# Nanobody variants against the death domain of NF-κB p105

The target was the death domain of human NF-κB p105 (NFKB1).

Target sequence: QGDMKQLAEDVKLQLYKLLEIPDPDKNWATLAQKLGLGILNNAFRLSPAPSKTLMDNYEVSGGTVRELVEALRQMGYTEAIEVIQAAS

Starting nanobody, numbered sequentially along the chain: AVQLQASGGGFVQPGGSLRLSCAASGFTFSSYLMAWFRQAPGKEREFVSSVQGEGDYIWYADSVKGRFTISRDNSKNTVYLQMNSLRAEDTATYYCAAKPYEKYQRYYDYWGQGTQVTVSS

Predicted structure:
Amino acid sequence: QGDMKQLAEDVKLQLYKLLEIPDPDKNWATLAQKLGLGILNNAFRLSPAPSKTLMDNYEVSGGTVRELVEALRQMGYTEAIEVIQAAS
Amino acid sequence: AVQLQASGGGFVQPGGSLRLSCAASGFTFSSYLMAWFRQAPGKEREFVSSVQGEGDYIWYADSVKGRFTISRDNSKNTVYLQMNSLRAEDTATYYCAAKPYEKYQRYYDYWGQGTQVTVSS
Repeated sequence: QGDMKQLAEDVKLQLYKLLEIPDPDKNWATLAQKLGLGILNNAFRLSPAPSKTLMDNYEVSGGTVRELVEALRQMGYTEAIEVIQAAS
Repeated sequence: AVQLQASGGGFVQPGGSLRLSCAASGFTFSSYLMAWFRQAPGKEREFVSSVQGEGDYIWYADSVKGRFTISRDNSKNTVYLQMNSLRAEDTATYYCAAKPYEKYQRYYDYWGQGTQVTVSS
């Protein structure tokens, strides 16, 4: 949908796990770049919860679920897209 | 072999200060994010602070902001935690930990043995 508040917490937790793997393309740092938040990646890396910190920043900035799905599509991250779409 | 040796713990009265050190070996220290965690008996281990680079990128848990200062000296392969205005709730075993910058996981690859901090009247 449009508002990040519409994503259930369990969906967000699944996304965090998917973004915190040792993959050069399918990770939170690449997602941050696609969402226009790449300049904050040094801060995200320091966070005890990098993916949550990224997603919280994105939500506060008015980010949408549609833009999130498009970024994941540009990353080729089909599994992550499916997690979001299965919850809708 | 990677080693992280934490030291500097002890007994201190509320309001007091301690400085912890963690000496590292067995990896390229400057390429790792260094962090402090703590664990009180019966509680889960919790994040305290992290630092990367030359010490210019730092993160603090809300519970310690303004009281604790993390730093690192890459020439000595050592990370420090200056703990001021100590409170009873800061009592814990403090652990240093390390993970490389290029990894995206939450968990840390290497852990020290810990050093005990006890804040008591």

All structures and changes in binding here were predicted by computation, not measured.

## CDR2 beside target Asn42 and Leu46

The first candidate swapped the binder's tyrosine 57 to phenylalanine and scored far below the starting design. Tyr57 had rested against target Asn42 and Leu46, and without its hydroxyl the nanobody could not be placed reliably. That suggested a need for a polar tip near Asn42, although the starting model showed no hydrogen bond there.

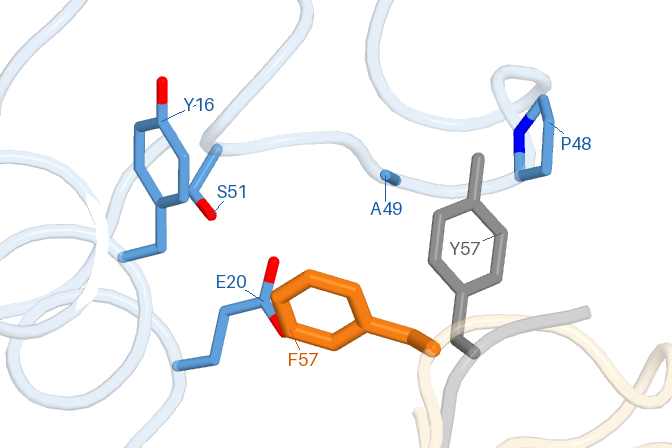
Tyrosine 57 to phenylalanine, with the old binder overlaid on the new pose, the old side chain gray, the new one orange, and target Tyr16, Glu20, Pro48, Ala49 and Ser51 blue. Here and below, any dashes link polar atoms that lie close in one sampled model; the description keeps to bonds found in a majority of the models.

Changing tyrosine 57 to leucine also sharply decreased predicted affinity. Again, an uncertain pose replaced the packing against target Asn42 and Leu46. Hydrophobicity alone seemed insufficient here, and the start remained the running best.

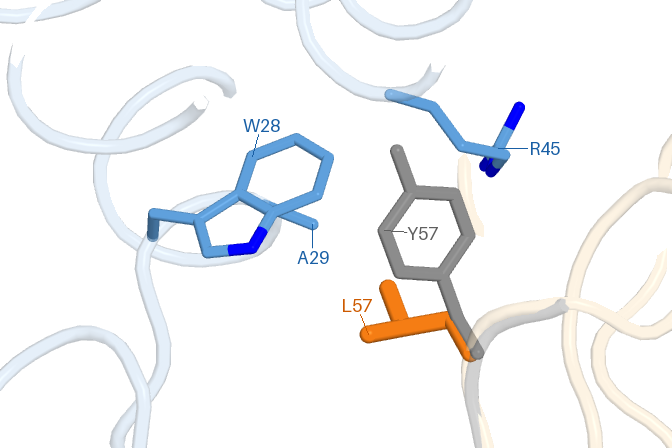
Tyrosine 57 to leucine, with the old binder overlaid on the new pose and target Trp28, Ala29 and Arg45 drawn.

Swapping isoleucine 58 to valine scored above the start and became the running best. Both side chains only grazed target Leu46, but over in CDR3, binder Tyr101 gained a hydrogen bond to target Asn42. The benefit was probably indirect, perhaps a small shift in how the nanobody sat.

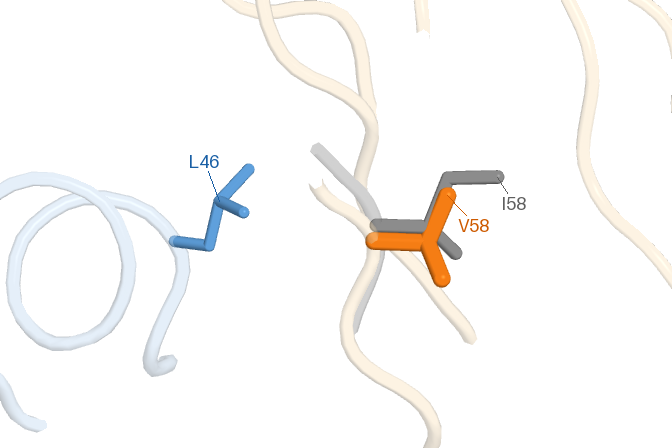
Isoleucine 58 to valine, beside target Leu46.

With Val58 carried forward, glutamine 52 to glycine left predicted affinity about level. Gln52 had packed against target Leu46, which glycine hardly reached. Binder Trp59 traded target Thr53 for Ala43, while binder Arg106 exchanged its packing and salt bridge with target Glu20 for a hydrogen bond to the Pro48 backbone. Gains and losses may have cancelled, and glutamine stayed.

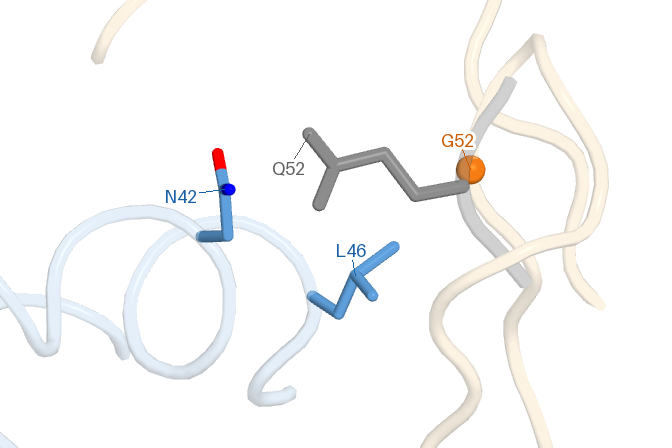
Glutamine 52 to glycine, with target Asn42 and Leu46.

## The loops facing target Trp28 and Leu46

In CDR3, tyrosine 104 to glutamate was expected to hurt badly and was dropped. Tyr104 had lain against target Asn27, Trp28 and Ala29, with a backbone hydrogen bond to Trp28. Glutamate lost the Asn27 contact and formed a salt bridge with target Arg45, while binder Tyr101 lost its hydrogen bonds to Asn42 and Arg45. The new charge pair apparently could not repay the loss of the ring and the neighboring bonds.

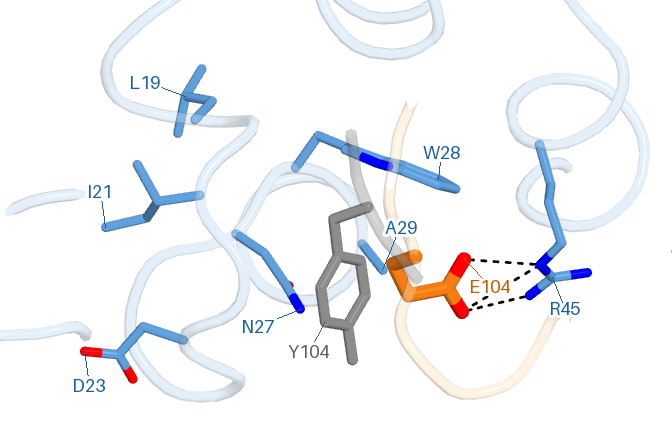
Tyrosine 104 to glutamate, among target residues including Asn27, Trp28, Ala29 and Arg45.

Predicted affinity increased with glutamine 52 to alanine, which joined the running best. Unlike glycine, alanine kept the packing against target Leu46. Binder Trp59 and Arg106 gained the same contacts as with glycine, and Arg106 again left Glu20, but this time the backbone of binder Lys103 also bonded to target Arg45. A nonpolar methyl group plausibly suited Leu46 better than either an amide or no side chain.

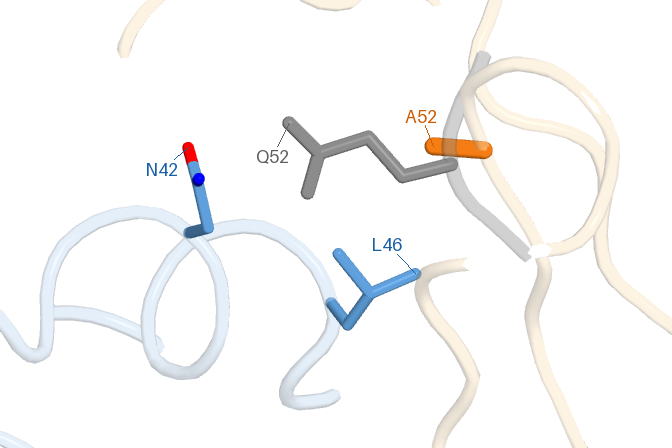
Glutamine 52 to alanine, with target Asn42 and Leu46.

## The CDR3 backbone at target Arg45

A candidate changing lysine 103 to serine scored about the same as the running best and was not kept. The backbone hydrogen bond to target Arg45 survived, suggesting that lysine's length and charge were dispensable. Binder Arg106 switched back from the target's Pro48 backbone to Glu20.

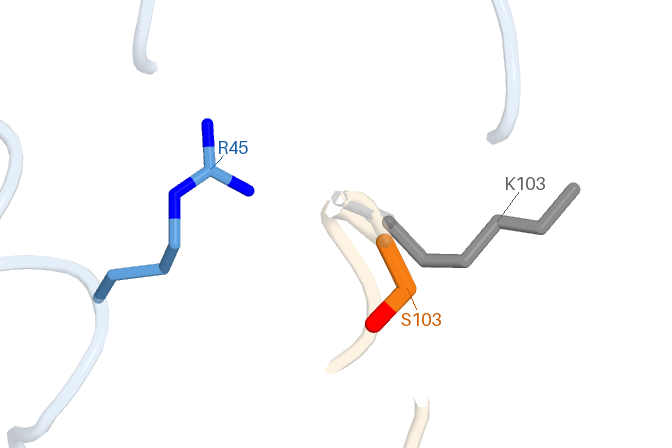
Lysine 103 to serine, beside target Arg45.

Lysine 103 to asparagine scored below the running best. Asn103 made no lasting contact with the target, so its backbone bond to Arg45 was gone. Binder Leu33 and Tyr101 picked up contacts with that arginine, seemingly without compensating. Asparagine's distinctive backbone preferences may have altered the loop.

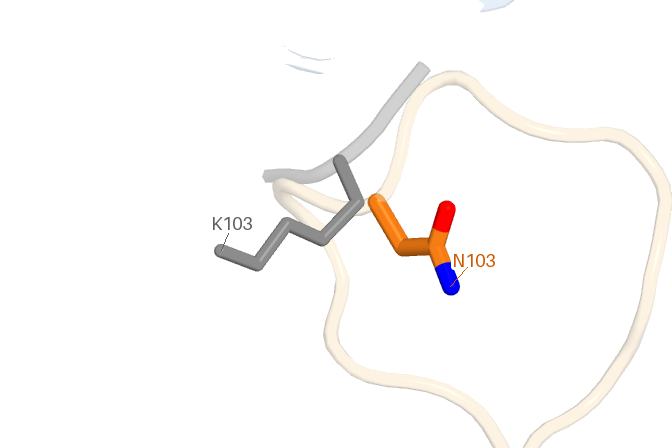
Lysine 103 to asparagine, with no target residue near enough to draw.

The swap of lysine 103 to threonine was expected to help slightly, and it was carried forward with Val58 and Ala52. The backbone bond to target Arg45 persisted and no contacts changed, leaving the small gain unexplained.

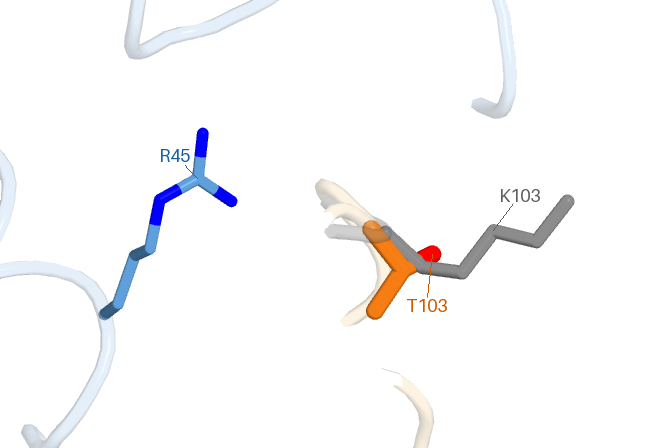
Lysine 103 to threonine, beside target Arg45.

## Around target Leu46 and the Asn27 to Ala29 patch

Pairing leucine 33 to isoleucine in CDR1 with tyrosine 104 to lysine greatly decreased predicted affinity. Leu33 had touched target Leu46 and Tyr104 had covered Asn27 through Ala29, but the new candidate had no dependable pose. Given the glutamate result, losing the ring was the likelier cause, though the pair did not separate the two effects.

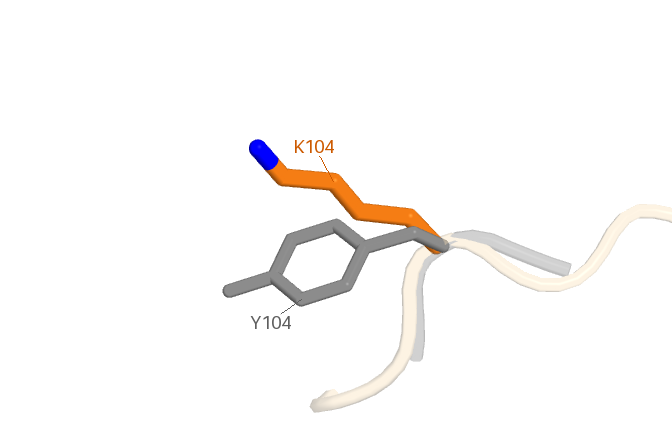
Tyrosine 104 to lysine, with the old binder overlaid on the new pose and no target residue within drawing range.

Leucine 33 to isoleucine together with alanine 52 to leucine made little predicted difference, so the running best stood. Ile33 leaned on target Arg45 instead of Leu46, and Leu52 reached Asn42 as well as Leu46. Meanwhile, binder Tyr57 lost Leu46 and binder Thr103 lost its bond to Arg45, possibly offsetting the added packing. Ile33 being tolerated here pointed further toward lysine as the previous candidate's problem.

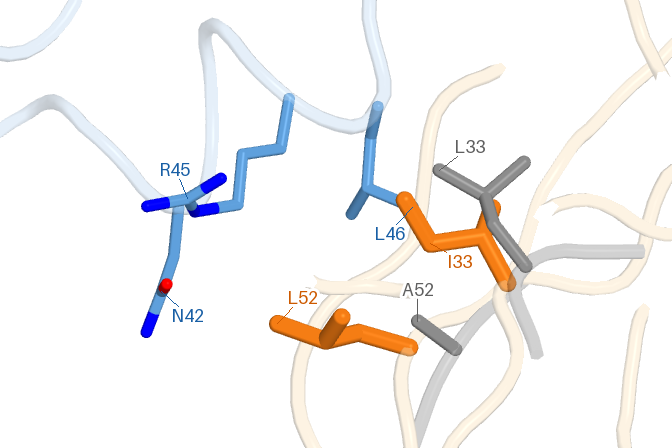
Leucine 33 to isoleucine and alanine 52 to leucine, with target Asn42, Arg45 and Leu46.

The candidate combining tyrosine 104 to leucine and glutamine 105 to tyrosine scored far below the running best. Leu104 retained the contacts with target Asn27, Trp28 and Ala29, and position 105 only brushed Glu20 before and after. Binder Tyr57 lost its packing on target Asn42, but other contacts were gained. The contacts did not readily explain so large a drop, and neither swap could be blamed alone.

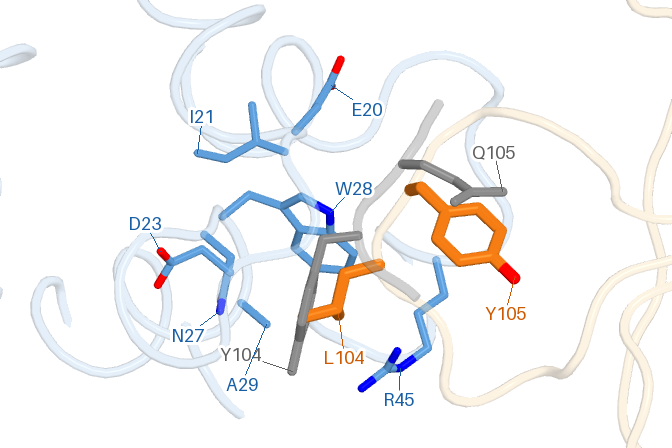
Tyrosine 104 to leucine and glutamine 105 to tyrosine, with target residues including Glu20, Asn27, Trp28 and Ala29.

Combining leucine 33 to isoleucine with tryptophan 59 to tyrosine increased predicted affinity, and both entered the running best. Ile33 touched target Arg45 as well as Leu46. In CDR2, Tyr59 gave up tryptophan's contact with target Ala43 but still covered Leu46, Ser47 and Pro48. Binder Tyr57 left Leu46 and gained a hydrogen bond to Asn42. The smaller ring may have let its neighbor settle there, but the credit belonged to the pair.

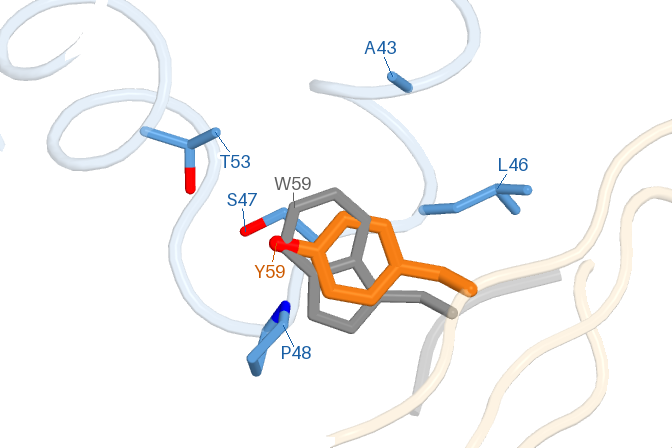
Tryptophan 59 to tyrosine, with target Ala43, Leu46, Ser47, Pro48 and Thr53.

Tyrosine 104 to methionine was expected to hurt, so tyrosine stayed. Methionine matched its packing against target Glu20, Asn27, Trp28 and Ala29 and kept the backbone bond to Trp28, yet binder Thr103 lost its bond to Arg45. A rigid ring may have braced CDR3 in a way that a flexible chain could not.

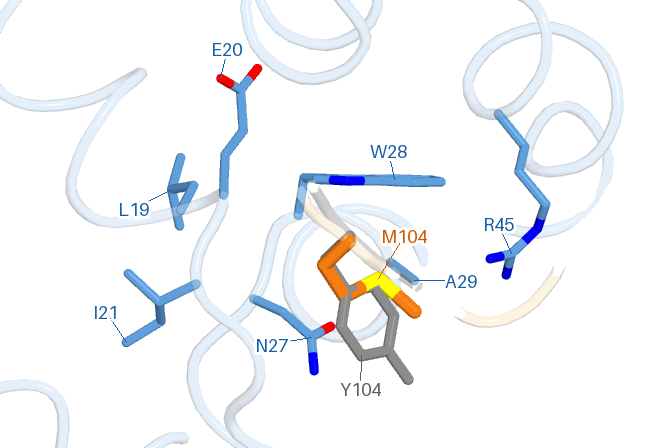
Tyrosine 104 to methionine, with target residues including Glu20, Asn27, Trp28, Ala29 and Arg45.

## The whole interface

The best design overall carried Ile33, Ala52, Val58, Tyr59 and Thr103. It scored far above the start, and its interface was predicted with confidence.

Final sequence: AVQLQASGGGFVQPGGSLRLSCAASGFTFSSYIMAWFRQAPGKEREFVSSVAGEGDYVYYADSVKGRFTISRDNSKNTVYLQMNSLRAEDTATYYCAAKPYETYQRYYDYWGQGTQVTVSS

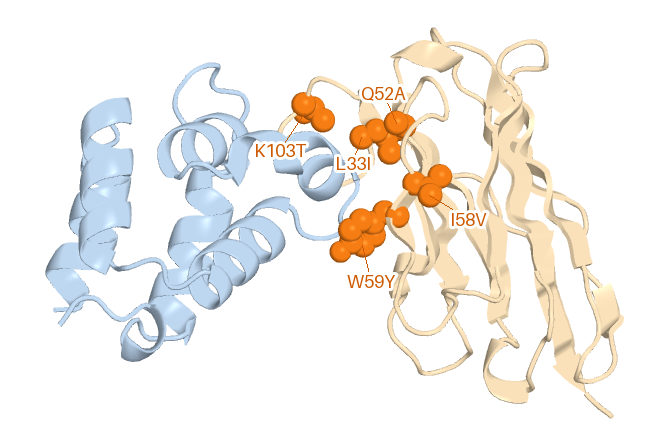
The final complex, with the target pale blue, the binder pale orange and side chains that differ from the start as orange spheres.

The predictions favored surrounding target Leu46 and Pro48 with nonpolar and aromatic surfaces: alanine at binder position 52, and Ile33 paired with Tyr59. Valine was preferred to isoleucine at 58 despite minimal contact. Binder Phe47 packed against Pro48, while Ser50 and Arg106 hydrogen bonded to the target backbone in this stretch, though none of these three was varied.

On the polar side, they favored binder Tyr57 and Tyr101 bonding to target Asn42, and a CDR3 backbone able to hold Arg45, with threonine narrowly preferred at 103. Against target Asn27 through Ala29, every candidate that replaced Tyr104 scored lower. The changes to avoid, by these predictions, were purely hydrophobic replacements at 57, asparagine at 103, and charged or aliphatic side chains at 104, even ones that added a salt bridge or touched the same residues.